# Side chains at the interface: a minibinder for a DUF2778 protein

The target is a DUF2778 domain-containing protein from Snodgrassella, possibly just one domain of the full protein.

Target sequence: MTWTYSQRTGELKHNGRIITIGYAGRGLGYNKPEMEHLANIGPLPKGKYTIIELIESHRTTGKYSLRLLPASNNKMYGRSGFLIHGDNSKRNGTASHGCIILDLIYRKQMWKSNDRQIEVIE

The site is built from loops. It includes the target's basic R26, R59 and K90, nonpolar L28, M35, L38 and I41, and polar N40, T60, T94 and H97. Our 76-residue minibinder faces it with helices 1 and 2.

Starting binder: DMYNFLDDAIDVFDKILIEVYKRFPKSKYWPELLELMSKSWTKMLELLDEGNDEGVLKTLKEFTKEFFRIVRKIKQ

The predicted pose of the binder on its target:
């Protein structure tokens, strides 16, 4: 009973079923697993994360952000501070500095499901 | 505000980067440019969190100079 998120396709799945398509990373790092080591460019690194907090209002990411805690054995390359949050007003693939971007309805679905485990895969 | 300004500036550089990559994808200088971008953006975001707007602008100016210097190497 977990969520999975693909770095390359942006597919969010729940128990194997595709729920939506988001994105992570920006510029040349947009949806590029091979750039996961580059802070503020590539998607959040592969590995297991726990959704530990709902942030109802965040100064830079807006409403309804989900805080991700990486498992201790994830290779994080010194990167930290990952969220699942909403797109910017441009809606042109530029809202992510590595965080997962998903529309509000899906962020609400994830939190309300009480399934707190998400695995980021290639 | 300064966050929106920096975000817009980063968007401009991302667009330039993508166009250069379309034309010169095999250059050996791509790791150098990407590392510069990662380090510079990280530094600017840290300075912004500290309220050091002058530091952000100075770093952006220095980054711009180095960005185009490396782009020139890529285009050779």
């Amino acid at each position: 009973m977990t969520w999975t998120y693909s770095q390359r396709t942006g597919e969010l799945k729940h128990n194997g079923r595709i729920i939506t398509i988001g994105y992570a990373g920006r510029g040349l790092g947009y949806n590029k697993p091979e750039m996961e080591h580059l802070a503020n460019i590539g998607p959040l690194p592969k590995g297991k994360y726990t959704i530990i907090e709902l942030i109802e209002s965040h100064r830079t990411t807006g409403k309804y952000s989900l805080r991700l805690l990486p498992a201790s054995n994830n290779k994080m390359y010194g990167r930290s501070g990952f969220l699942i949050h909403g797109d910017n007003s441009k809606r042109n693939g530029t809202a992510s500095h590595g965080c997962i971007i998903l529309d509000l309805i899906y962020r609400k679905q994830m939190w309300k499901s009480n399934d707190r485990q998400i695995e980021v895969i290639e | 505000d300064m966050y929106n300004f920096l975000d817009d500036a980063i968007d401009v550089f991302d667009k330039i980067l993508i166009e250069v990559y379309k034309r010169f994808p095999k250059s050996k200088y791509w790791p150098e440019l990407l590392e510069l971008m990662s380090k510079s953006w990280t530094k600017m975001l840290e300075l912004l969190d500290e309220g050091n707007d002058e530091g952000v602008l100075k770093t952006l100016k220095e980054f711009t100079k180095e960005f185009f210097r490396i782009v020139r190497k890529i285009k050779q």

Every structure and every effect on binding described here comes from computation rather than experiment. Each round is compared with the parent sequence, the best design up to that point.

## Round 1: D to W at position 11

If D becomes W at position 11, binding is predicted to be poorer. On helix 1, binder D11 only grazes target R26, K90 and T94, whereas tryptophan rests against T94. That packing probably fails to repay the loss of a negative charge near basic side chains. We keep D11.

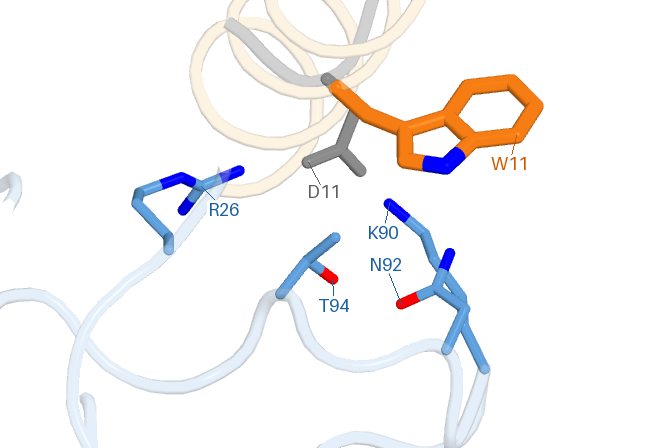
D to W at position 11, with the old side chain gray, the new one orange, and target R26, K90, N92 and T94 blue. In every panel, a dashed line is a polar contact in that particular model; the discussion ignores those that don't recur across predictions.

## Round 2: L to P at position 45

Here's the deal with L to P at position 45: it is expected to bind worse. Binder L45, on helix 2, lightly touches target N40 and H97. Proline keeps no lasting contact, and binder Y3 also leaves target T60. Proline lacks the backbone NH needed for helical hydrogen bonding, so a disturbed helix is a plausible cause. L45 stays.

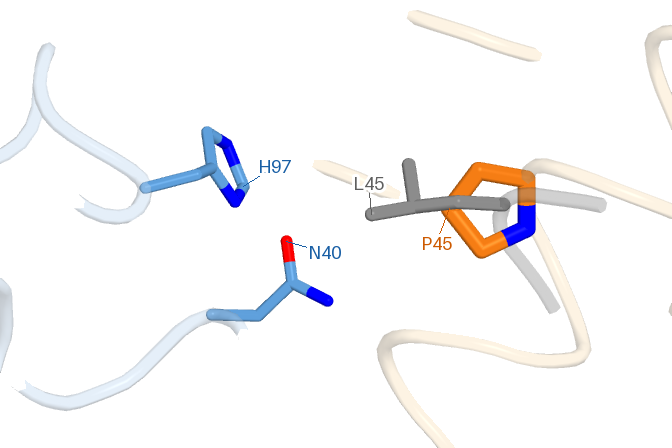
L to P at position 45, beside target N40 and H97.

## Round 3: D to R at position 14, L to F at position 45

The variant with D to R at position 14 and L to F at position 45 is predicted to bind far worse. In the parent sequence, binder D14 forms a salt bridge with target R26 and lies against target G27. The variant cannot be placed reliably, so its contacts are unknown. Repulsion between arginines is a reasonable suspect, but neither edit is tested alone. Both are dropped.

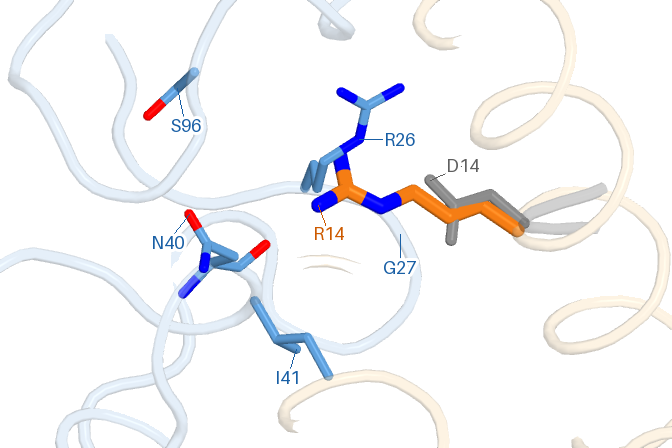
D to R at position 14, laid onto the parent sequence's pose, with target R26, G27, N40, I41 and S96.

## Round 4: D to E at position 7

Predicted binding after D to E at position 7: improved. Binder D7, on helix 1, forms salt bridges with target R26 and K90. Glutamate keeps the R26 bridge and exchanges the other for a hydrogen bond and packing with target H97. Its extra methylene seems to supply useful reach while preserving the charge. E7 enters the parent sequence.

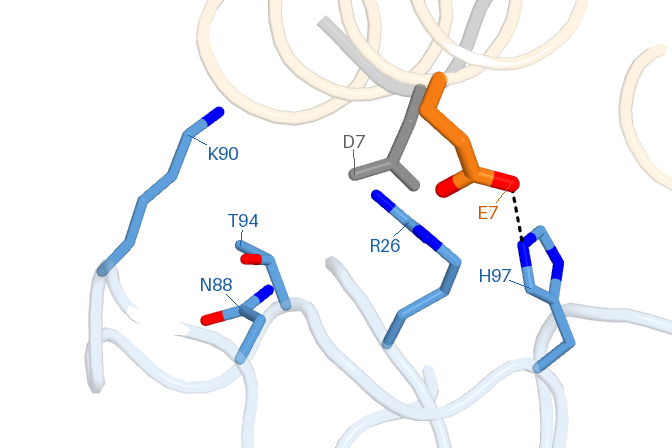
D to E at position 7, among target R26, N88, K90, T94 and H97.

## Round 5: F to H at position 24

If we change F to H at position 24, computed binding is comparable. This binder position lies in a loop, and neither ring holds a contact with the target, which may explain the indifference. We keep F24.

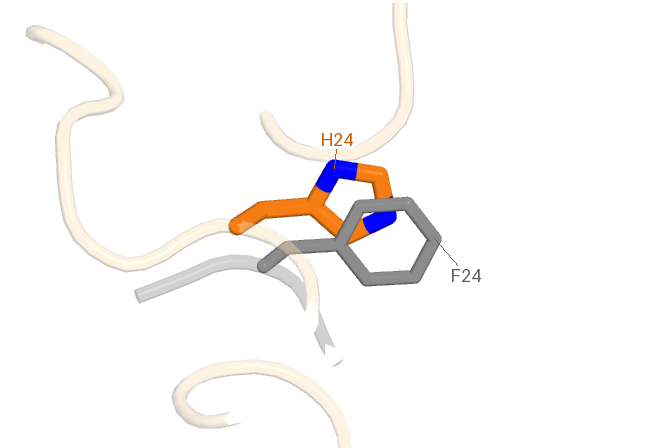
F to H at position 24, with no target residue near enough to draw.

## Round 6: D to H at position 11, S to V at position 38

Take D to H at position 11 together with S to V at position 38: predicted binding is far worse. In the current parent sequence, binder D11 makes salt bridges with target R26 and K90 and rests on T94. Binder S38 sits against target L38 and hydrogen-bonds to the backbone of target A39.

No trustworthy arrangement emerges for the variant. It lacks both the carboxylate and the hydroxyl, and either loss could contribute. Neither edit is kept.

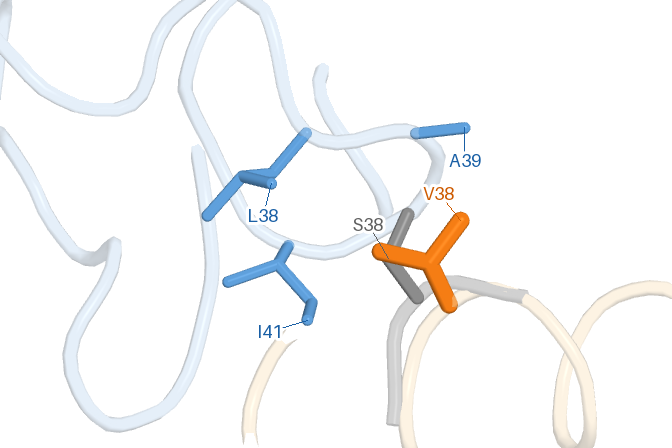
S to V at position 38, with target L38, A39 and I41.

## Round 7: D to Q at position 14

The variant with D to Q at position 14 is expected to bind far worse. Glutamine lies against target R26 and G27 and hydrogen-bonds to the target backbone at R26 and L28. Elsewhere, binder E7 adds a backbone hydrogen bond with target R26, and binder I18 meets target L28. However, position 14 loses its salt bridge to target R26, and the new contacts apparently cannot replace it. D14 stays.

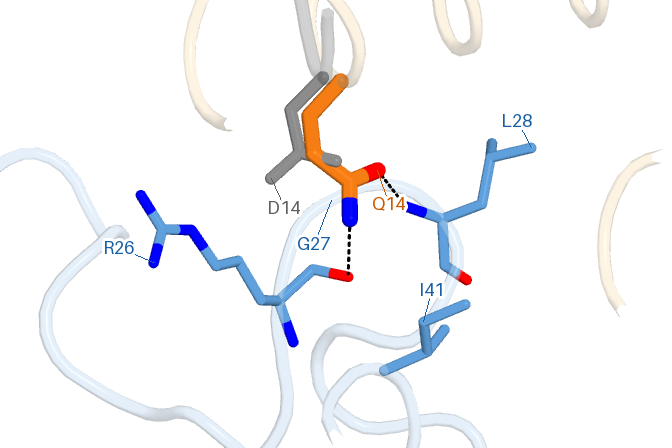
D to Q at position 14, near target R26, G27, L28 and I41.

## Round 8: D to A at position 14

Modelled binding after D to A at position 14: greatly reduced. Alanine cannot pair with target R26, and the variant has no dependable placement. Every replacement tried here removes the negative charge and accompanies a large predicted loss, suggesting that this salt bridge anchors helix 1. Again we keep D14.

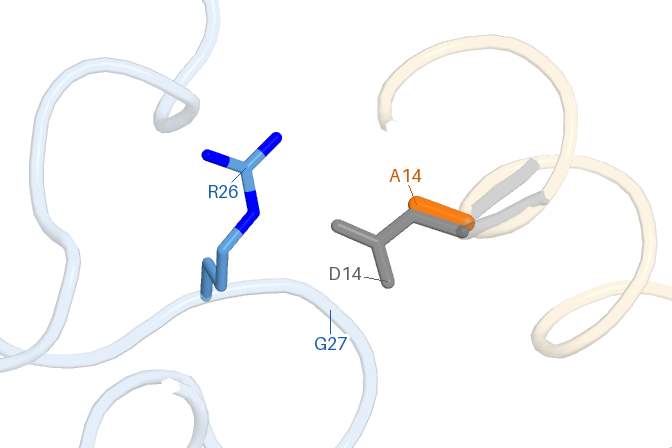
D to A at position 14, laid onto the parent sequence's pose, with target R26 and G27.

## Round 9: Y to R at position 3, N to D at position 4

If we make Y to R at position 3 and N to D at position 4, binding is expected to be similar. Early in helix 1, arginine leans on target T60 as tyrosine does, while position 4 has no persistent target contact in either form. The preserved contact pattern fits the result, and the parent sequence stands.

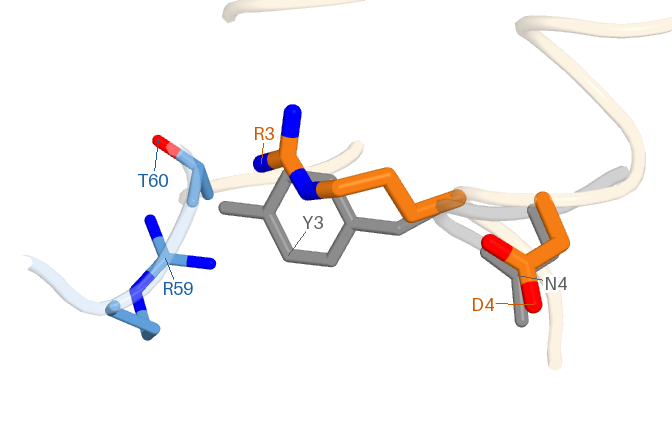
Y to R at position 3 and N to D at position 4, with target R59 and T60.

## Round 10: N to D at position 4

Here's the deal with N to D at position 4 alone: predicted binding is about the same. Neither side chain engages the target steadily. An added acid seems to offer little without a partner within reach, so N4 remains.

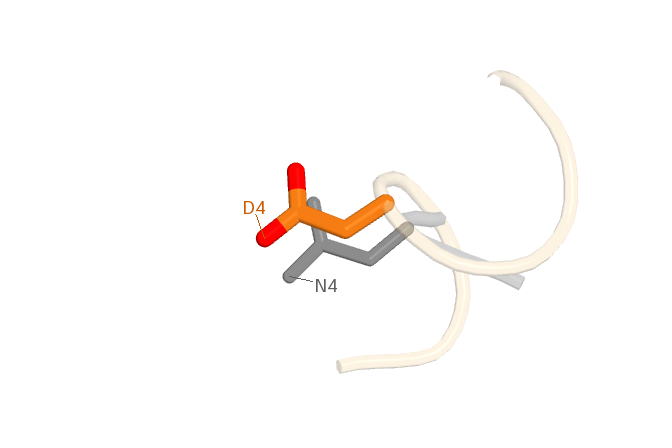
N to D at position 4, with no target residue close enough to show.

## Round 11: L to F at position 34

The variant with L to F at position 34 is predicted to bind worse. Binder L34, on helix 2, nestles against target M35 and L38. Phenylalanine keeps those neighbours and adds target L28, while binder I18 reaches target L28 and binder M37 reaches target I41. These gains do not explain the decline, though the rigid ring may fit less comfortably. We keep L34.

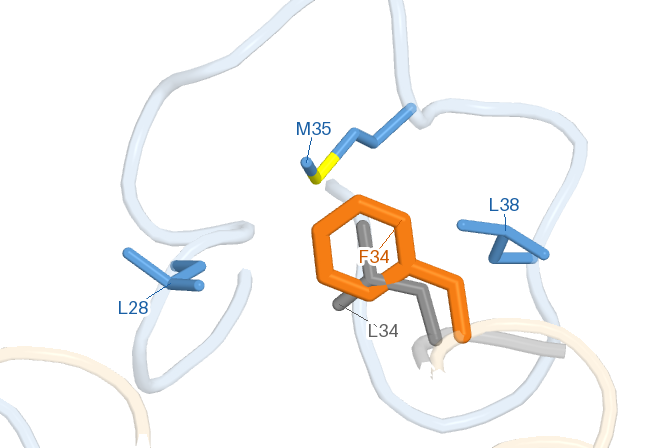
L to F at position 34, among target L28, M35 and L38.

## Round 12: I to R at position 18

Computed binding after I to R at position 18: reduced. Binder I18, on helix 1, covers target G27, which arginine only skims. Glycine leaves its backbone accessible, and a compact nonpolar side chain probably fits there better than a long, charged one. I18 stays.

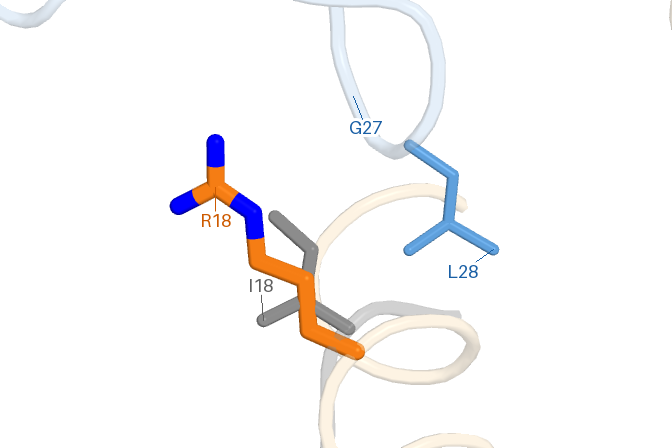
I to R at position 18, beside target G27 and L28.

## Round 13: S to N at position 40, W to Y at position 41

If we combine S to N at position 40 with W to Y at position 41, binding is predicted to be better. Binder position 40 makes no stable target contact before or after. Next to it on helix 2, W41 only brushes target N40 and I41 in the parent sequence, whereas Y41 settles against target R26 and I41. Binder L45 also closes onto target N40.

The smaller ring may let the helix seat better, but the edits arrive together and we cannot divide the credit. Both join the parent sequence.

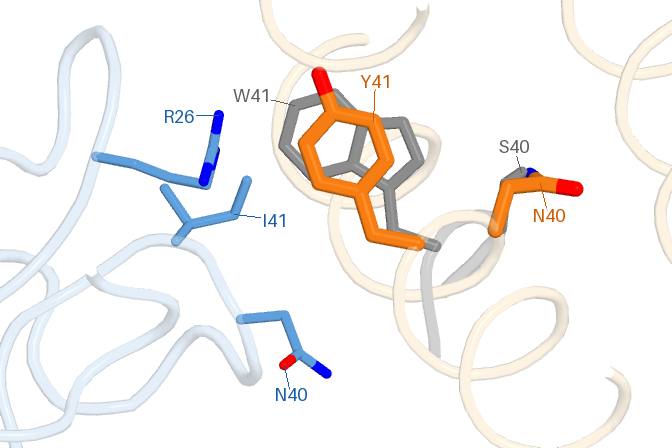
W to Y at position 41 and S to N at position 40, with target R26, N40 and I41.

## Round 14: L to A at position 17

Now take L to A at position 17: this variant is expected to bind better. Binder L17, on helix 1, presses against target L28, which alanine hardly reaches. In exchange, binder I18 gains packing with target L28, and binder E35 with target L38. Trimming one side chain may allow others to settle. A17 is carried forward.

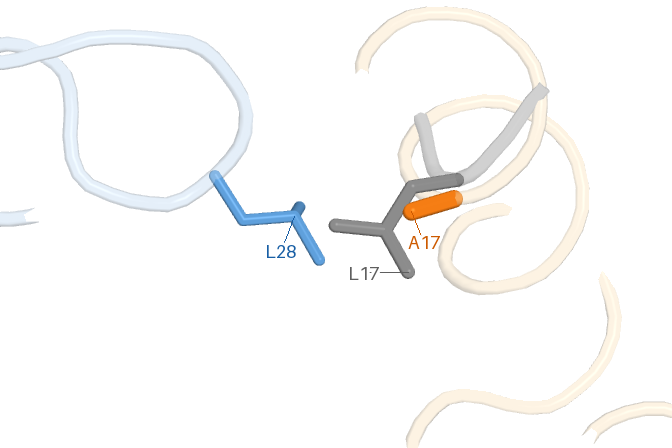
L to A at position 17, next to target L28.

## Round 15: K to E at position 28, Y to L at position 41

The variant with K to E at position 28 and Y to L at position 41 is modelled as binding worse. Binder position 28, in a loop, has no regular target contact with either charge. At position 41, tyrosine's packing against target I41 gives way to leucine's against target N40 and H97, and binder A17 meets target L28. Losing the aromatic contact may be the cost, although the edits are not separated. Both are discarded.

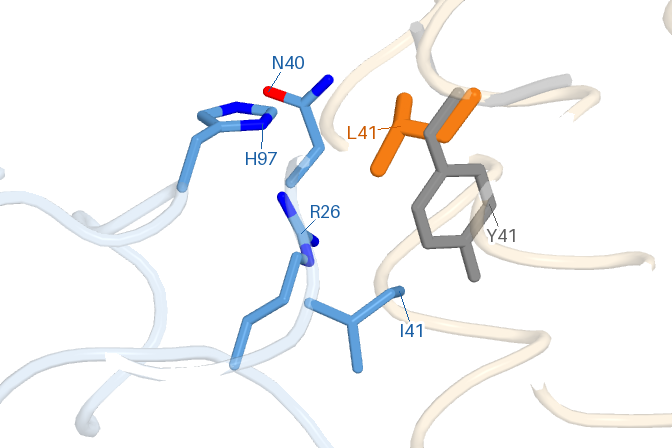
Y to L at position 41, with target R26, N40, I41 and H97.

## Round 16: S to V at position 38

Predicted binding after S to V at position 38: reduced. Valine touches target L38, A39 and I41 but lacks serine's hydrogen bond to the A39 backbone. Binder L34 shifts from target L28 and M35 to L38, binder E35 loses target L38, and binder A17 gains target L28.

The missing hydroxyl and added bulk may both matter. This edit could also contribute to the loss in round 6, though that parent sequence differs. We keep S38.

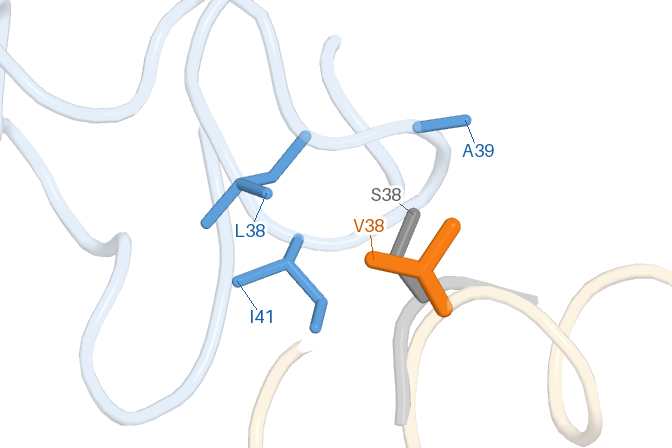
S to V at position 38, beside target L38, A39 and I41.

## Round 17: E to I at position 35

If E becomes I at position 35, binding is expected to be comparable. Binder E35, on helix 2, lies along target L38, while isoleucine makes only glancing contact. This packing appears to matter little, and E35 stays.

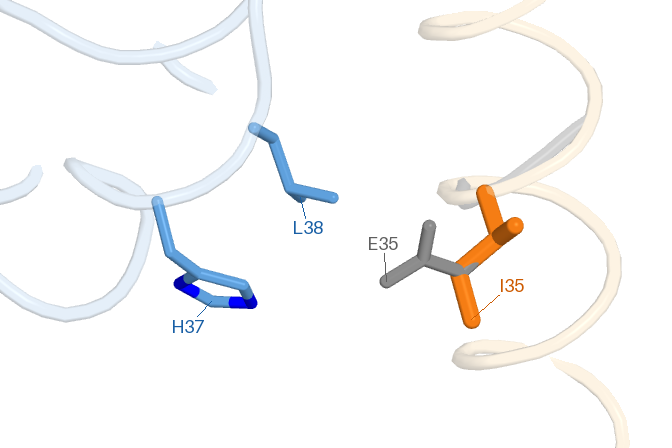
E to I at position 35, near target H37 and L38.

## The resulting design

The best design overall is the one from round 14, predicted to bind far better than the start. It carries D to E at position 7, L to A at position 17, S to N at position 40 and W to Y at position 41.

Final binder: DMYNFLEDAIDVFDKIAIEVYKRFPKSKYWPELLELMSKNYTKMLELLDEGNDEGVLKTLKEFTKEFFRIVRKIKQ

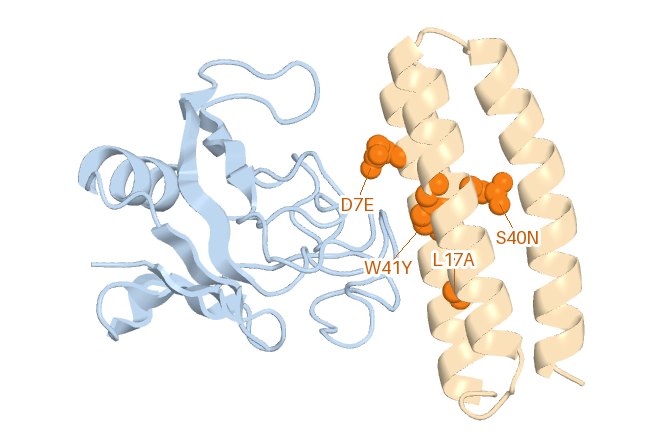
The whole final complex, with the target pale blue, the binder pale orange, and side chains that differ from the start as orange spheres.

## What this target wants

On helix 1, the predictions favor acids facing target R26 and K90. The evidence is strongest for binder D14, supported by D11 and by E7, which also reaches target H97. Binder D8 pairs with target K90, and D49 on helix 2 with target R59, though neither is tested.

Around target G27, L28 and M35, they favor nonpolar side chains of modest size: A17, I18 and L34 on the binder. Helix 2 does best with a small hydrogen-bond donor at position 38 and with tyrosine at 41, whose predicted gain is seen only alongside asparagine at 40. The edits tried at binder positions 3, 4, 24 and 35 make little difference.

The predictions argue against removing the acids at binder positions 11 and 14, and against arginine at 18, phenylalanine at 34, valine at 38 and proline at 45. Charge pairing and fit appear to matter more here than simply adding contacts.